The surface this nanobody covers is a largely greasy patch on a polyketide cyclase/dehydrase from Cyanophyceae. A helix near the start of the target chain offers a phenylalanine and a run of mostly nonpolar side chains, bordered by loops and by the chain's tail end.

The target sequence: MNAAEQVTDFQLASKIAAVVNLFRSKFPDAKADMKPWANDPDTREWMDPDSIDIGFHLPGWSPRFQSRSILVQIRFYRDPLEASHRAIGIDVAGFTHQGEQWRFSTVGNWEFEGRAQPKEAIADQLREFCRQSFDLFNAETPA

The starting nanobody: DVQLQASGGGSVQAGGSLRLSCVASQNLGYSWGMGWYRQVPGSQRERVALIVRGVTFYAGSVEGRFTISRDNAKNSIYLQMNNLKPEDSAVYYCRAQGSRSYWGQGTQVTVSS

Every structure and outcome here is a computational prediction, and nothing comes from an assay. Residues are numbered sequentially along each chain, not by an antibody scheme. Each candidate makes substitutions in the working design, meaning the best nanobody so far.

If a candidate with Gly33 to Ile and Gly35 to Asp were built, replacing two CDR1 glycines that only graze the target's Phe10, would it be expected to outbind the starting design? Probably not; it falls short and is set aside. It has no reliable modelled position on the target. Added bulk or a charge beside the aromatic ring could be responsible, but the two cannot be separated here.

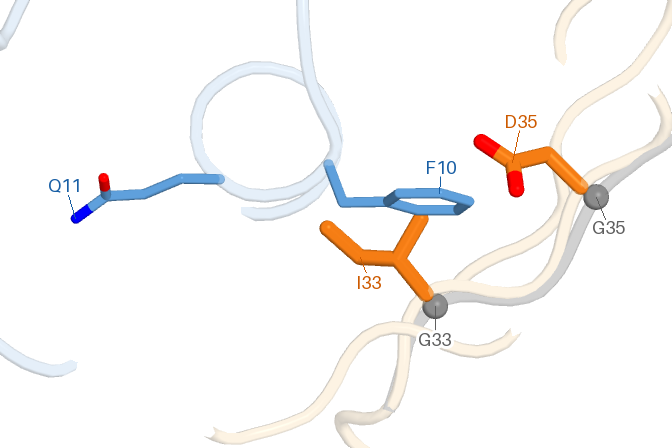
Gly33 to Ile and Gly35 to Asp are overlaid on the earlier pose near target Phe10 and Gln11, with old side chains gray, new ones orange and target residues blue. In every panel, a dashed line is a polar contact in that particular model; the description keeps to bonds found in a majority of the models.

Binder Gly33 brushes target Phe10, while Gln97 in CDR3 rests against it. Is the predicted effect of Gly33 to Arg plus Gln97 to Asp on affinity positive, negative or null? Negative, so the starting design stays. The complex becomes uncertain, perhaps because both substitutions bring charge to a ring better suited to nonpolar neighbors.

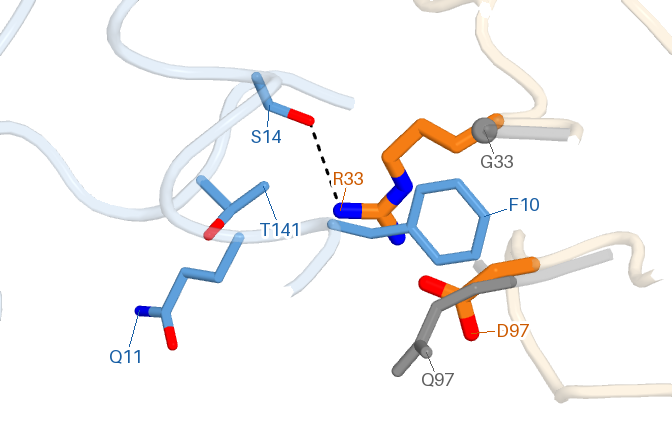
Gly33 to Arg and Gln97 to Asp appear with target Phe10, Gln11, Ser14 and Thr141.

Thr56 in CDR2 makes only glancing contact with the target's Met34. Does Thr56 to Glu improve predicted binding, or is it a liability? It improves it, and Glu56 enters the working design. The glutamate touches the same methionine just as lightly, so the contacts do not explain the gain.

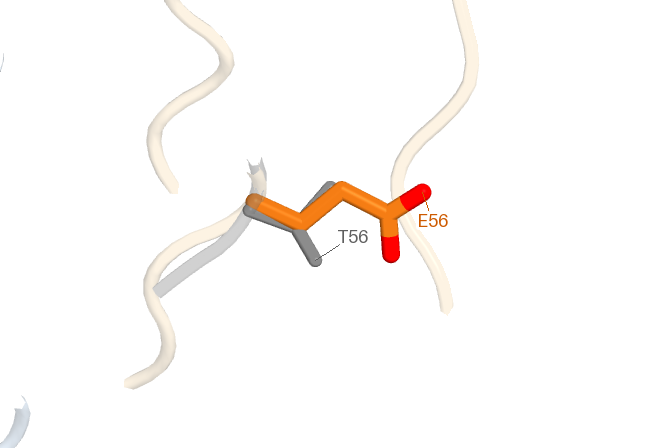
Thr56 to Glu is shown with no target residue close enough to draw.

Phe57 in CDR2 nestles among target Val7, Ala13, Ile16 and Met34, and binder Gln97 leans on target Phe10. How does predicted affinity change with Phe57 to Tyr and Gln97 to Leu? It falls sharply, and neither is kept. No dependable binding arrangement emerges. Burying tyrosine's hydroxyl in a nonpolar pocket may be costly, though the leucine could share the blame.

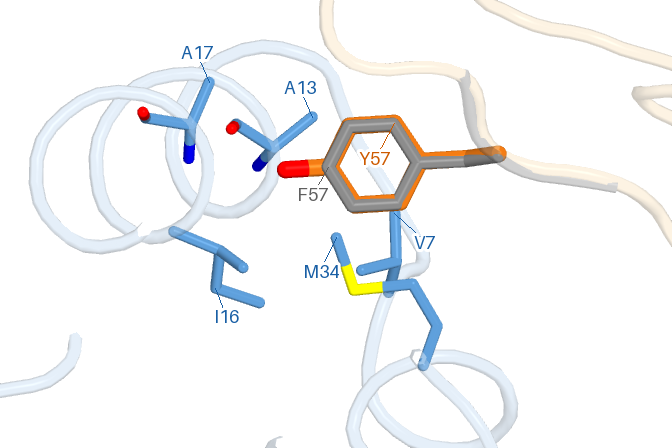
Phe57 to Tyr is overlaid on the earlier pose among target Val7, Ala13, Ile16, Ala17 and Met34.

Up, down or flat: where does modelled binding go after Val55 to Thr, at a CDR2 position lying against target Ala17 and Val20? Far down, so valine stays. The candidate cannot be placed on the target with confidence. Threonine has nearly the shape of valine but trades a methyl for a hydroxyl, which suggests that this spot depends on nonpolar character.

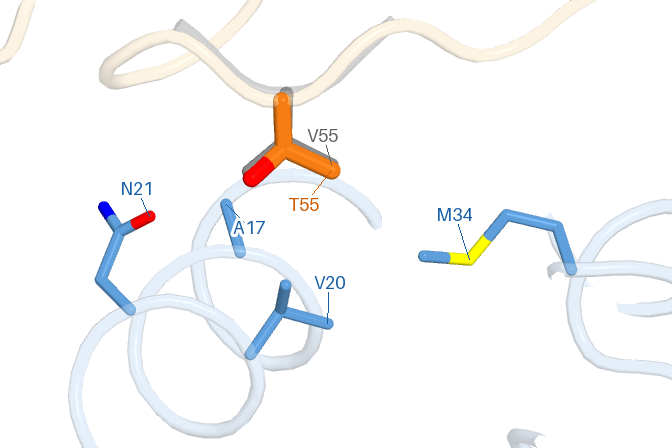
Val55 to Thr appears beside target Ala17, Val20, Asn21 and Met34.

Suppose Val55 to Trp and Gln97 to Trp were made together, the first over target Ala17 and Val20 and the second against target Phe10. Would this candidate beat the working design? Probably not; its predicted binding is far worse, and it is dropped. Its placement is unresolved. Tryptophan is hydrophobic but very large, and it may overcrowd either site.

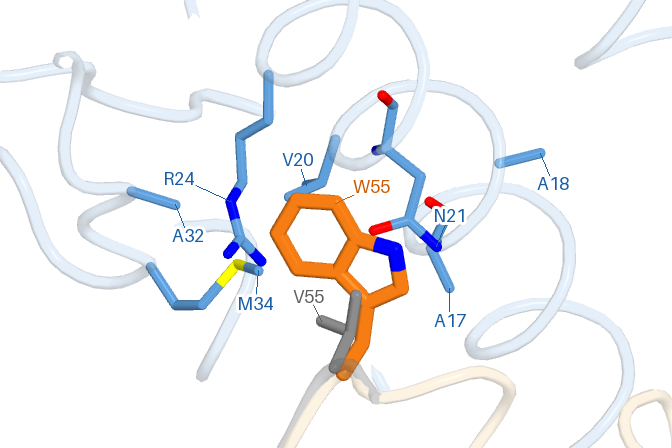
Val55 to Trp is overlaid on the earlier pose, with target residues including Ala17, Val20, Asn21 and Arg24.

In CDR2, Leu50 presses on target Phe10. Nearby, binder Arg53 hydrogen bonds through its backbone to target Asn21, rests on target Pro142, and bonds to the backbone of that proline and Ala143. Do Leu50 to Glu and Arg53 to Val have a positive, negative or null effect on computed affinity? Strongly negative, and both are discarded. There is no trustworthy complex to inspect. A carboxylate against Phe10 is a plausible cause, although the valine may contribute.

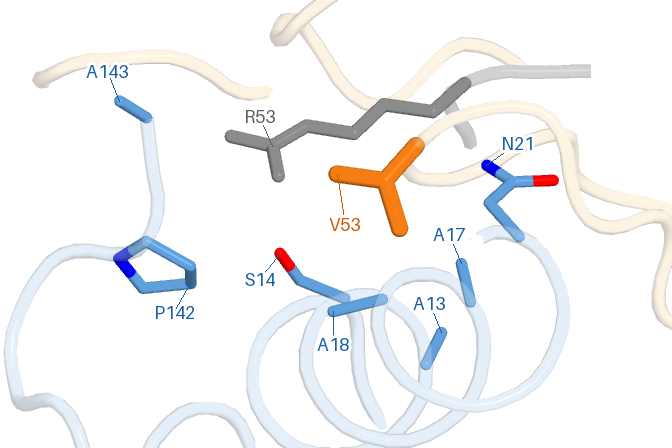
Arg53 to Val is overlaid on the earlier pose, with target residues including Ala17, Asn21, Pro142 and Ala143.

Binder Leu50 covers target Phe10, and binder Phe57 fills the pocket of target Val7, Ala13, Ile16 and Met34. Are Leu50 to Thr and Phe57 to Asn a help to predicted binding or a liability? A severe liability, leaving the working design unchanged. The nanobody finds no convincing position. Both replacements are smaller and more polar, so the pair probably gives up hydrophobic contact.

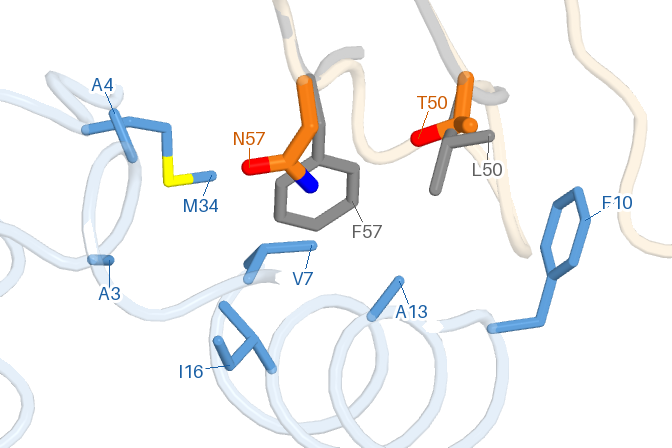
Leu50 to Thr and Phe57 to Asn are overlaid on the earlier pose, with target residues including Val7, Phe10, Ala13, Ile16 and Met34.

What happens to predicted affinity with Arg53 to Asp, which reverses the charge of the residue linking the binder to target Asn21, Pro142 and Ala143? It rises, and Asp53 joins Glu56 in the working design. The backbone hydrogen bond to Asn21 survives, but this position lets go of the target's tail, and framework Arg47 loses its bond to the backbone of target Val7. Those losses hardly explain a gain. The arginine's hold on the tail appears dispensable, and a negative charge may suit the surroundings better.

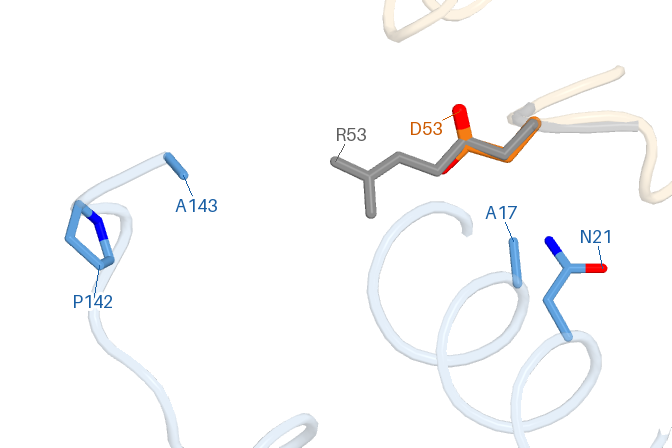
Arg53 to Asp appears with target Ala17, Asn21, Pro142 and Ala143.

Is computed binding up, down or flat after Phe57 to Arg, which replaces the ring seated among target Val7, Ala13, Ile16 and Met34? Steeply down, so phenylalanine remains. Where the candidate would sit is unclear. This time position 57 changes alone, and the likely lesson is that its oily pocket is a poor home for a charged side chain.

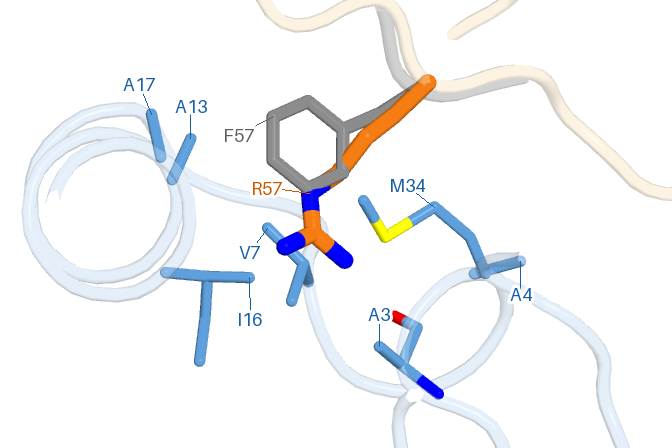
Phe57 to Arg is overlaid on the earlier pose, with target residues including Val7, Ala13, Ile16 and Met34.

Neither Ser31 in CDR1 nor Arg100 in CDR3 has lasting contact with the target. Would a candidate with Ser31 to Phe and Arg100 to Gly be expected to outbind the working design? Most likely, yes, and both are carried forward. The new residues make no consistent contact either, but binder Trp32 now settles against target Phe10 and Pro142, and binder Leu50 reaches target Asp9. One or both substitutions may work indirectly, by changing how the loops sit.

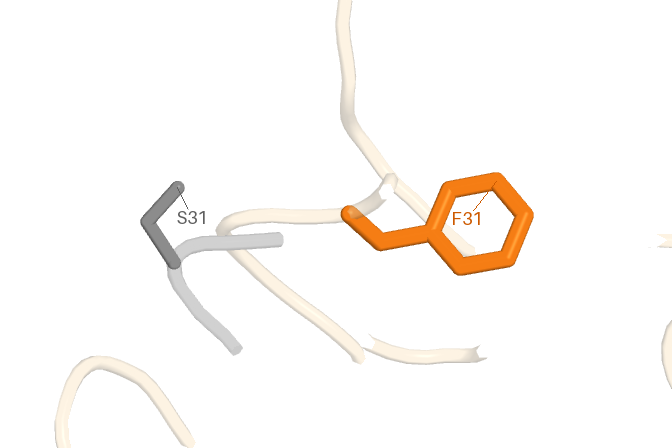
Ser31 to Phe is shown with the old binder overlaid on the new pose and no target residue near enough to draw.

The binder's own Met34, in CDR1, just skims target Phe10. Is the modelled effect of Met34 to Leu on affinity positive, negative or null? About null, so methionine stays. Leucine skims the ring in the same way. Binder Trp32 adds contact with target Thr141 and a hydrogen bond to the backbone of target Pro142, and binder Arg47 bonds to the backbone of target Val7, all without a clear benefit.

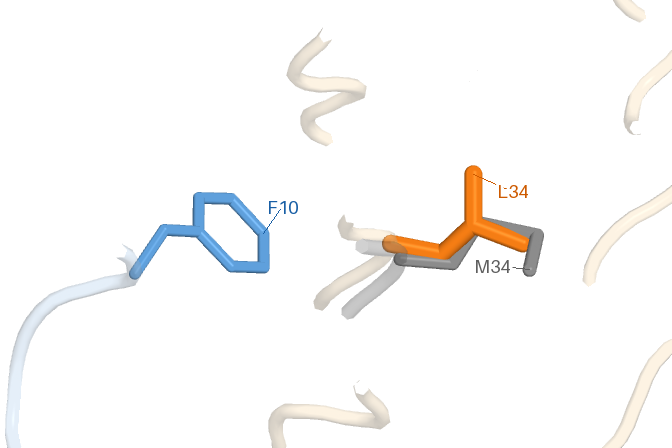
Met34 to Leu on the binder appears with target Phe10.

Binder Gly35 has only faint contact with target Phe10. Does Gly35 to Glu improve predicted binding, or is it a liability? It is a major liability and is not kept. The glutamate does press against Phe10, but the nanobody shifts. Binder Trp32 leaves target Pro142, and binder Arg47 loses both its contact with target Thr8 and its bond to the backbone of target Ala4. There is probably little room for an acidic side chain beside the ring.

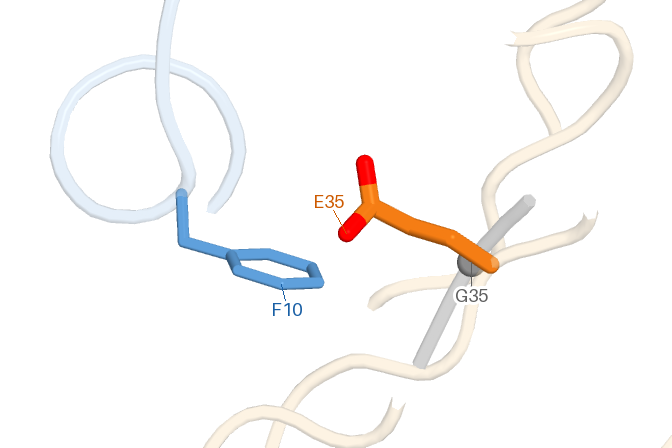
Gly35 to Glu appears beside target Phe10.

Binder Asp53 hydrogen bonds through its backbone to target Asn21. How does predicted affinity respond to Asp53 to Tyr? It falls, and aspartate stays. Tyrosine keeps that bond and reaches target Ser14, while binder Arg47 bonds to the backbone of target Val7. However, binder Trp32, Arg47 and Leu50 lose contact with target Pro142, Thr8 and Asp9, respectively. The bulky ring may gain its own contact at the expense of the wider fit.

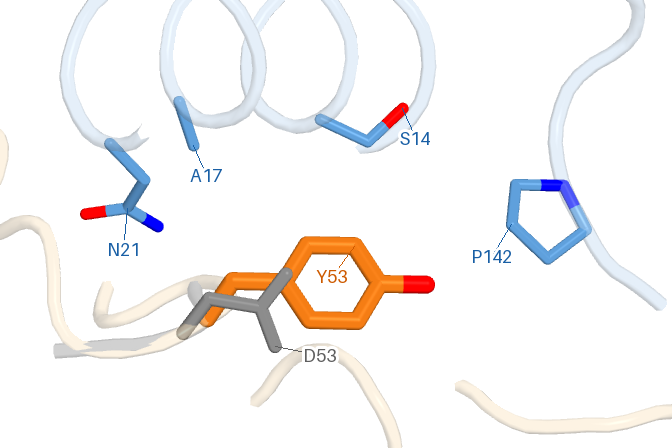
Asp53 to Tyr appears with target Ser14, Ala17, Asn21 and Pro142.

Up, down or flat: where does computed binding go after Gly98 to Ile, at a CDR3 position that grazes target Ala143? Down, so glycine is retained. Isoleucine finds no lasting partner, and binder Val52 loses target Ala13, although binder Arg47 picks up the bond to the backbone of target Val7. The loop may need glycine's flexibility, which a branched side chain restricts.

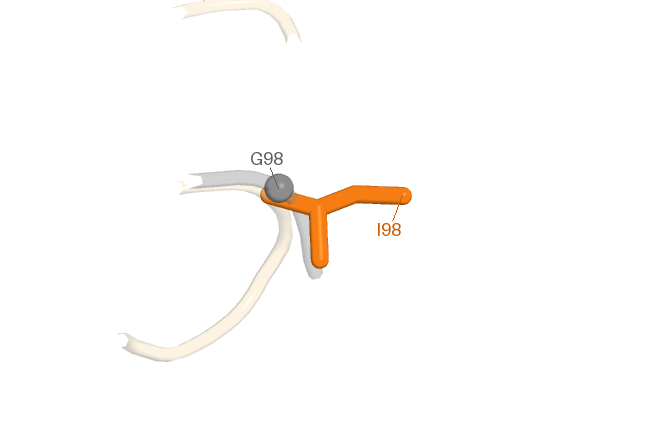
Gly98 to Ile is shown with no target residue close enough to draw.

In CDR1, Tyr30 has no regular contact with the target, and Met34 lightly meets target Phe10. If Tyr30 to Arg and Met34 to Leu were built together, would the candidate be predicted to bind better? Probably not; it would be about even with the working design, and neither is adopted. Arginine also stays clear of the target, and leucine keeps the same light touch, which may explain the tie. Binder Arg47 again gains its bond to target Val7, to no evident advantage.

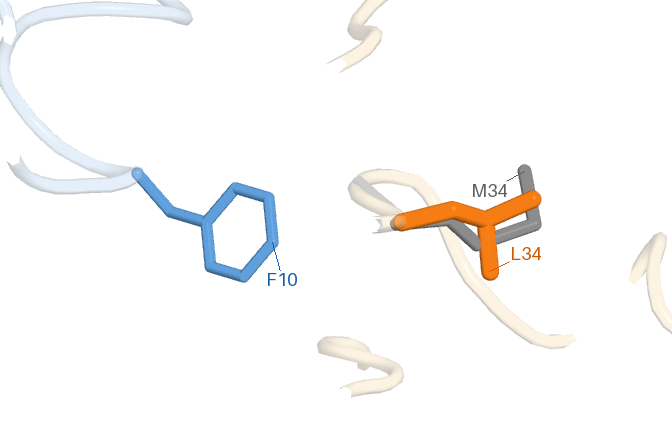
Met34 to Leu on the binder is shown near target Phe10.

The best design overall carries Ser31 to Phe, Arg53 to Asp, Thr56 to Glu and Arg100 to Gly. Its predicted binding is far better than that of the starting nanobody, and its interface is modelled with confidence.

The final nanobody: DVQLQASGGGSVQAGGSLRLSCVASQNLGYFWGMGWYRQVPGSQRERVALIVDGVEFYAGSVEGRFTISRDNAKNSIYLQMNNLKPEDSAVYYCRAQGSGSYWGQGTQVTVSS

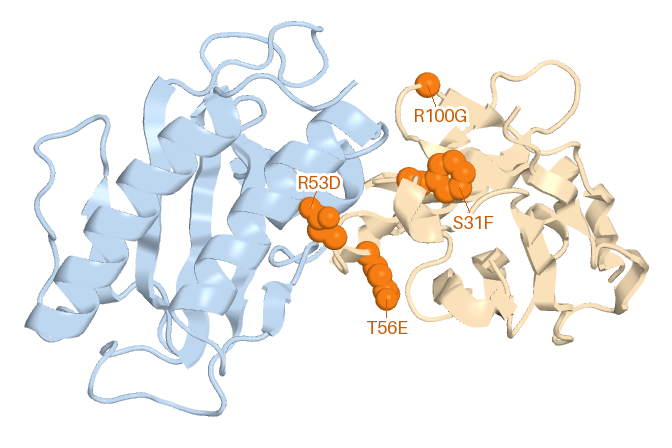
The whole final complex shows the target in pale blue and the binder in pale orange, with side chains that differ from the start as orange spheres.

Against this target, the predictions favor a nonpolar CDR2 core. Binder Phe57 fills the pocket of target Val7, Ala13, Ile16 and Met34, and a compact, hydrophobic Val55 covers target Ala17 and Val20. Binder Leu50 and Val52 surround target Phe10 together with Trp32, Arg95 and Gln97. Hydrogen bonds line the rim, from binder Trp32, Tyr37 and Arg47 to the target's backbone, and from the backbone of binder Asp53 to target Asn21.

The predicted gains come from outside that core: acidic side chains at binder positions 53 and 56, and Phe31 with Gly100, tested only as a pair. The predictions also favor keeping glycine at binder positions 35 and 98, and probably at 33. They disfavor a hydroxyl at 55, a charge at 57 and a bulky ring at 53. Every candidate that alters Leu50 or Gln97 does worse too, though always alongside a second substitution, and so does every candidate that puts a new charge beside target Phe10.